The starting design is a 76-residue minibinder that rests two helices and nearby loops against C-type lectin domain family 4 member A, at a site made of loops and short stretches of strand.

Target: MEAHLVVINSKEEQDFITQNMDTNVAYYVGLSDPEGQGHWQWVDQTPYNQSATFWHPGEPSYGGEHCVILNYRRQHTQWGWNNNICNLPQRLVCEMMKIYL

Starting binder: LPLNAPGGPLNAAETDVLSRHLAEIARRKGEPLADAELERLVDRFFEKNPQLDSPEARRGSLAAVRQRYDELRRAQ

Folding the sequences together gives this model.
Amino acid sequence: MEAHLVVINSKEEQDFITQNMDTNVAYYVGLSDPEGQGHWQWVDQTPYNQSATFWHPGEPSYGGEHCVILNYRRQHTQWGWNNNICNLPQRLVCEMMKIYL
Amino acid sequence: LPLNAPGGPLNAAETDVLSRHLAEIARRKGEPLADAELERLVDRFFEKNPQLDSPEARRGSLAAVRQRYDELRRAQ
């Protein structure tokens, strides 16, 4: 049995995850760039596919923000990803975990 | 149950995380962040985390972050 942050590989999966989520809540997902070089990596070693990404417009942005959150942007009425500070407390950003049995 | 609290300033733990991030930016730059630059980076944080954003959150958080950032810089 293992658990890790969620991995999102398709628009259908992104839409399924977000369809009933509170637009005021943000979640860490299992994508990171630990070296800060634009080399995004999924926590389960799924290959990063640039054709199946859901970044908000203008993201990823640089500045030492090596983790990724899923949040809602009212300007675009859309869920998407942005790179962000790792380890923000759970009042600000929750963890979205996937558990394998 | 985690809840976002829109309109509230960052609490002490949240302030500490952001302030450490800003101190690391200053370290890489090789000089302290100017007041205006620190404010722009706090504004950028709220732009990327709109679930937290309000004028009250920005003002209260900037004051707390500025204080904590200065403490971290002096301790180095």

On binder helix 1, E14 forms a salt bridge with target R91, and H21 lies against target G64 and I85. On helix 2, F45 covers target I85 and L88, R44 pairs with target E65, and K48 pairs with target E59 and E65. Every structure and outcome here is a computed prediction, with nothing measured in a lab. Each variant is built on the incumbent, the best design so far, and compared with it.

Q: What does A13R/E14S do on helix 1?

A: It outperforms the start in silico and becomes the incumbent. Binder R13 settles against target P89, which alanine only grazed, while the short S14 gives up the salt bridge to target R91 and the packing on L92. That bridge appears dispensable, though neither edit can be credited alone.

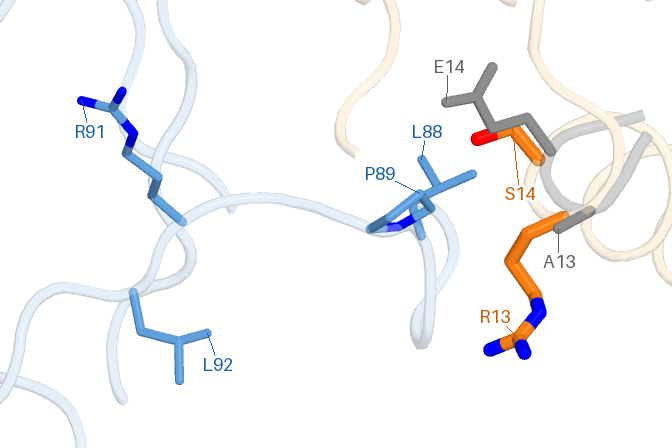
A13R/E14S, with old side chains gray, new ones orange, and target L88, P89, R91 and L92 blue. Throughout, dashed lines are the polar contacts of just the one model drawn; the description keeps to bonds found in a majority of the models.

Q: How does A5F/H21F fare?

A: It ties in silico, so the incumbent stays. Binder loop position 5 makes no lasting contact either way. F21 keeps histidine's packing on target G64 and I85 and adds E65, suggesting that one flat ring can stand in for another.

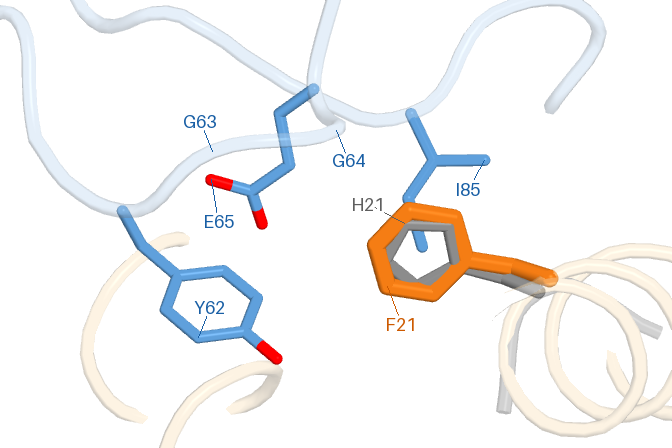
H21F beside target G64, E65 and I85.

Q: And H21F/F45W?

A: This variant underperforms badly in silico. The binder can no longer be placed reliably, so new contacts are unknown. Since H21F was just tolerated, suspicion falls on tryptophan, which may be too bulky for phenylalanine's place on target I85 and L88.

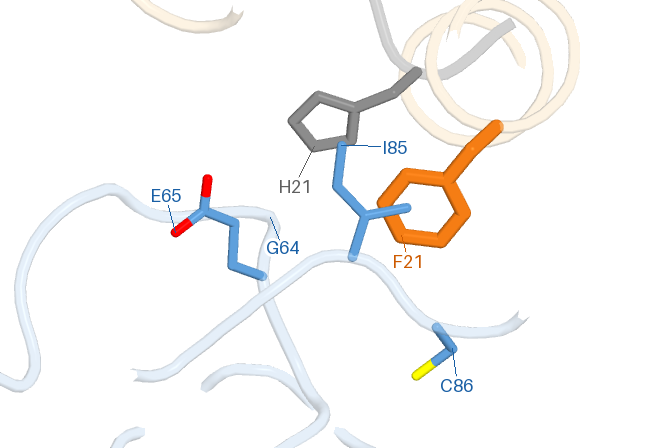
H21F with target G64, E65, I85 and C86.

Q: What comes of P2M/K48I?

A: It heavily underperforms in silico, with no dependable pose. Binder P2 only brushed target P89, but K48 paired with target E59 and E65 and hydrogen-bonded to S61 and N83. Isoleucine's side chain offers neither charge nor hydrogen bonds, making it the likelier cause.

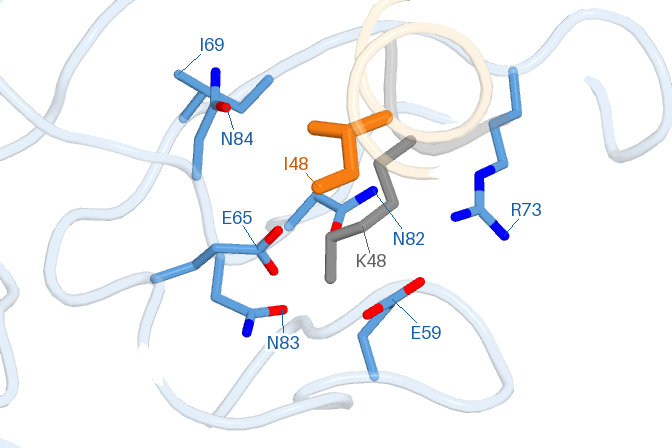
K48I among target E59, E65, N82 and N83.

Q: How about L3F/F45M?

A: In silico, it underperforms. Binder loop residue F3 keeps target P89 and Q90 and adds R91, but M45 merely skims target I85, where phenylalanine covered both I85 and L88. Losing the ring's broad face may outweigh the extra loop contact.

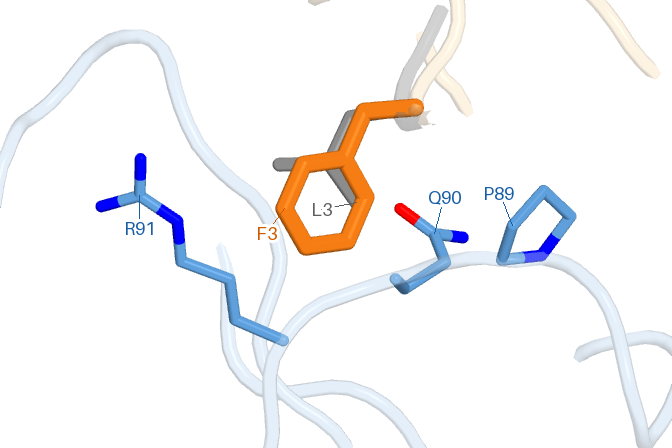
L3F next to target P89, Q90 and R91.

Q: What happens with R44A/K48M on helix 2?

A: The variant underperforms by a wide margin in silico, and its placement is uncertain. Binder R44 had only light contact with target S61 and Y62, so K48M probably matters more: methionine has much of lysine's reach but no charge for target E59 and E65.

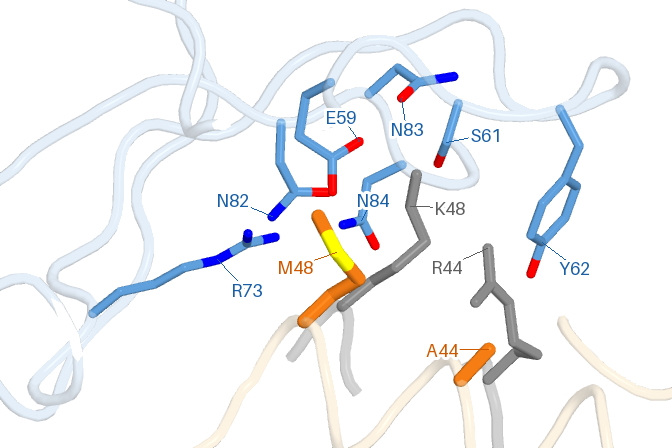
R44A/K48M laid onto the earlier design's pose, with target E59, S61, Y62 and N83.

Q: Where does K48G/N49R land?

A: It underperforms in silico. Binder G48 loses lysine's network, making just a backbone hydrogen bond to target N71. R49 keeps asparagine's bond to target N84 and adds Q90. The pose shifts and binder R44 pairs with target E59, perhaps partly replacing the missing lysine.

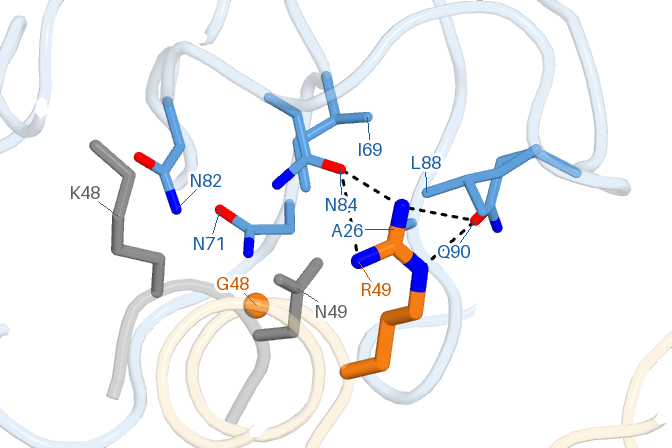
K48G/N49R near target N71, N84 and Q90.

Q: What is the effect of the loop edits L1F/N49Y?

A: The pair underperforms in silico. Binder position 1 still only grazes target P89. Y49 retains the bond to target N84 and adds contacts with A26 and Q90. Binder R44 takes over target E59 from K48, and binder F45 leaves target I85, so the local gains may come at the neighbours' expense.

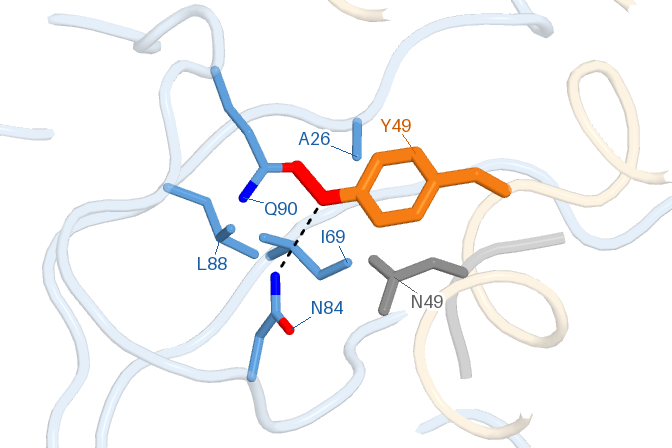
N49Y with target A26, N84 and Q90.

Q: And L3P/K48G?

A: It underperforms severely in silico, leaving no trustworthy pose. The edits remove both the leucine lying on target P89 and Q90 and the lysine serving target E59 and E65. The earlier K48G variant suffered less, so either R49 cushioned that loss or proline adds harm here, or both.

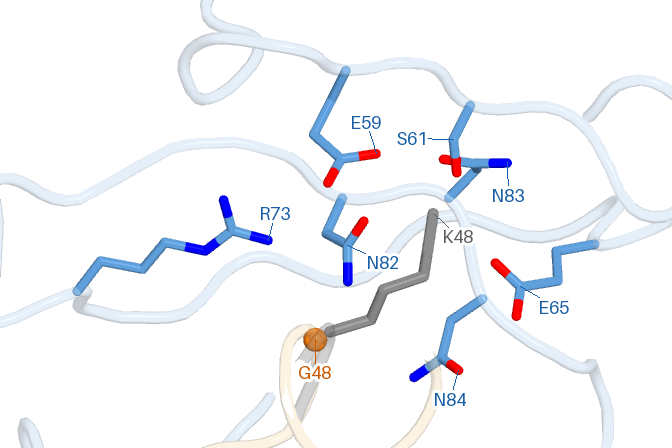
K48G amid target E59, S61, E65 and N83.

Q: How does N11D/H21M compare?

A: The incumbent outperforms it in silico. Binder loop position 11 remains marginal at target P89, and M21 meets target G64 and I85 as histidine did. Binder R13 loses its packing on target P89, which may contribute, but the edited positions' contacts explain little.

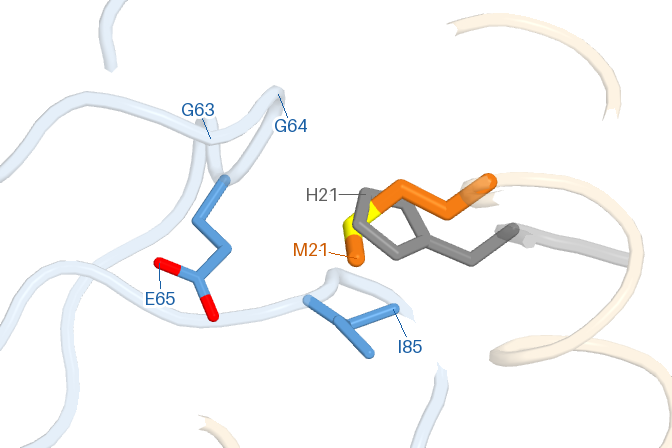
H21M beside target G63, G64, E65 and I85.

Q: What does L1I/F45Y do?

A: It strongly outperforms in silico, and both edits carry forward. Binder position 1 loses its faint touch on target P89, while Y45 keeps target L88 and releases I85. The pose shifts, bringing binder L18 onto target L88 and binder H21 and R40 onto target Y62. Binder K48 lets go of target E59 and S61, which R44 now engages. Tyrosine's added hydroxyl may favor this seating, though the edits are not tested separately.

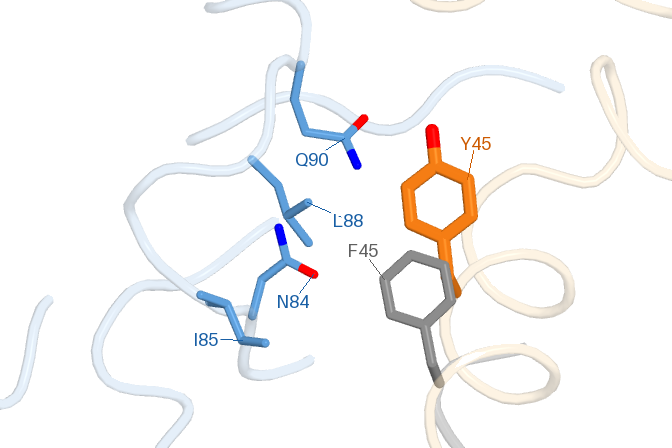
F45Y with target N84, I85, L88 and Q90.

Q: What about R40T/R44E on helix 2?

A: In silico, it greatly underperforms the new incumbent. Binder T40 scarcely reaches target Y62, on which arginine packed. E44 contacts that tyrosine but loses arginine's salt bridges to target E59 and E65 and hydrogen bonds to S61, N82 and N83. This acidic patch plausibly repels glutamate.

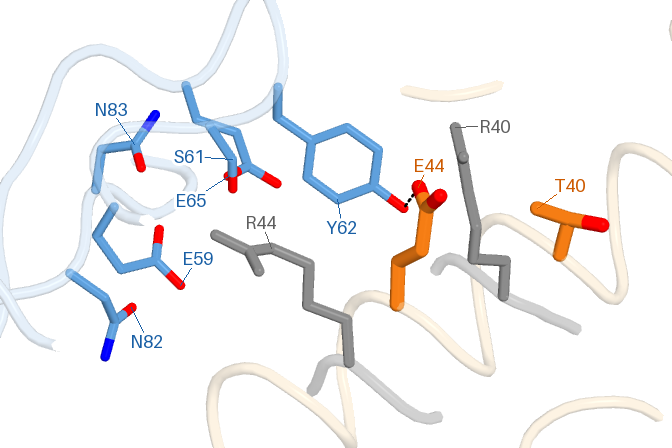
R40T/R44E near target E59, Y62 and E65.

Q: How does L3M/K48F turn out?

A: It underperforms sharply in silico and cannot be positioned with confidence. Binder L3 lay against target P89 and Q90, while K48 paired with target E65 and hydrogen-bonded to N84 and the N83 backbone. A phenyl ring cannot supply those polar links, probably the larger problem.

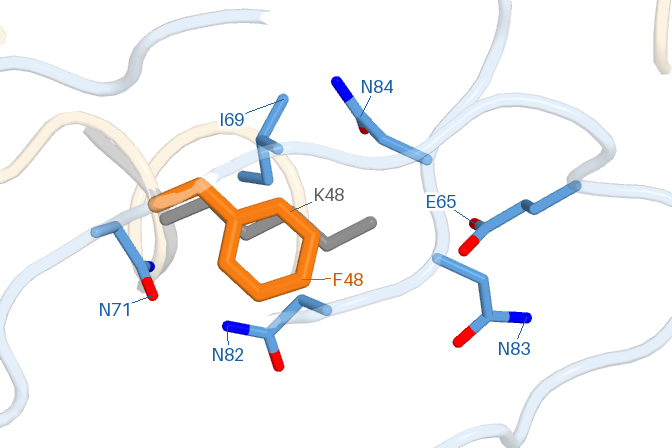
K48F among target E65, I69, N83 and N84.

Q: What follows from H21F/L52F?

A: This variant outperforms in silico and becomes the incumbent. Binder F21 retains packing on target Y62, G64 and I85 without histidine's hydrogen bond to the G63 backbone. Binder loop position 52 has no stable contact before or after, and L3 leaves target P89 and Q90. A less polar ring may suit position 21 now that it meets target Y62, but the contacts do not settle which edit helps.

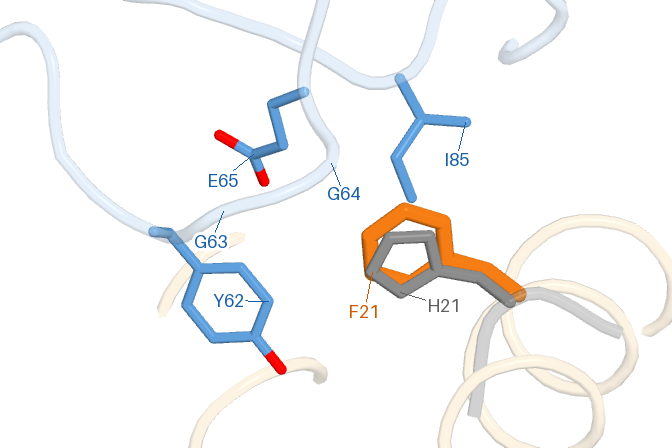
H21F alongside target Y62, G63, G64 and I85.

Q: And K48M/P50D?

A: It underperforms drastically in silico, with its placement unresolved. Methionine cannot keep lysine's salt bridge to target E65, and aspartate replaces a rigid loop proline that rested on target N24. Either could hurt, and together they make the binder more negative near an acidic site.

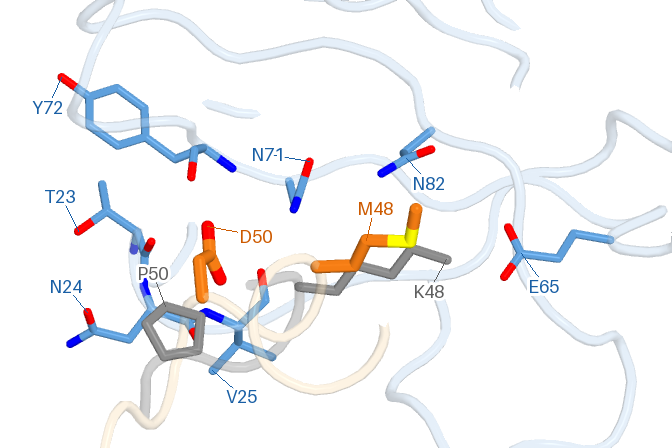
K48M/P50D laid onto the earlier design's pose, with target N24, V25 and E65.

Q: What does I1W/R44V bring?

A: The incumbent far outperforms it in silico, and no reliable pose emerges. In the incumbent, binder I1 packs against target P89, while R44 reaches target E59, E65, S61, N82 and N83. Short, uncharged valine cannot sustain that network and is the stronger suspect.

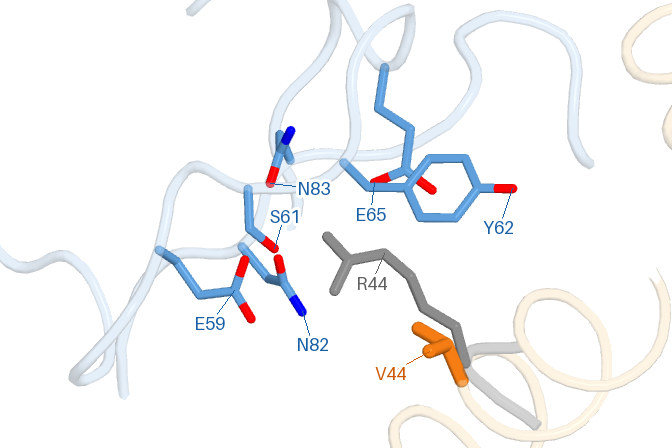
R44V laid onto the earlier design's pose, with target E59, Y62, E65 and N82.

Q: How does Y45R/K48R fare?

A: It underperforms steeply in silico, with no settled placement. Binder position 45 trades the ring on hydrophobic target L88 for a charge. Position 48 stays positive, but arginine may fit differently between target E65, I69 and N84. Blame cannot be divided between the two.

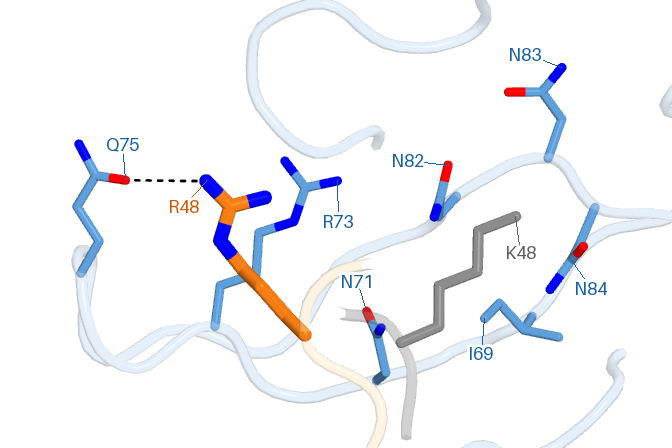
K48R near target I69, N82, N83 and N84.

Q: What happens with R44L/Q51N?

A: The pair heavily underperforms in silico and gives no credible pose. Leucine cannot form arginine's salt bridges to target E59 and E65, a likely cause in line with the other edits at binder position 44. Shortening binder Q51 may also cost its packing on target N24 and V25.

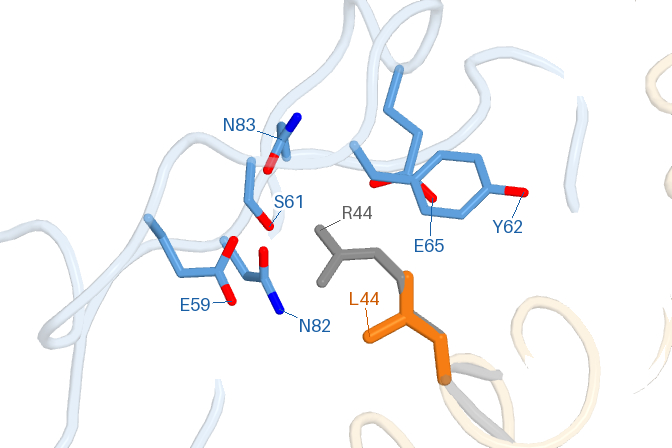
R44L laid onto the earlier design's pose, with target E59, S61, Y62 and E65.

The best design overall is L1I/A13R/E14S/H21F/F45Y/L52F, which far outperforms the start in silico and has a confidently predicted interface.

Final binder: IPLNAPGGPLNARSTDVLSRFLAEIARRKGEPLADAELERLVDRYFEKNPQFDSPEARRGSLAAVRQRYDELRRAQ

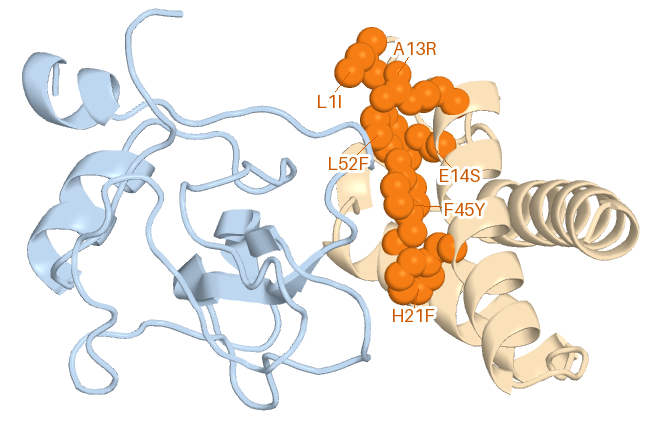
The whole final complex, with the target pale blue, the binder pale orange and side chains that differ from the start as orange spheres.

The predictions favor two long, positive side chains on binder helix 2: R44 for target E59, E65 and their polar neighbours, and K48 for target E65, N83 and N84. Beside them, they favor single aromatic rings, with binder Y45 on target L88 and binder F21 on target Y62, G64 and I85. Binder V17, L18 and L41 extend this hydrophobic packing, while R13 and R40 lie against target P89 and Y62, respectively.

The predictions argue against neutral or acidic residues at binder position 44, replacing K48, enlarging N49 to arginine or tyrosine, and putting tryptophan, methionine or arginine at 45. All these edits come in pairs, so each single-position preference remains an inference.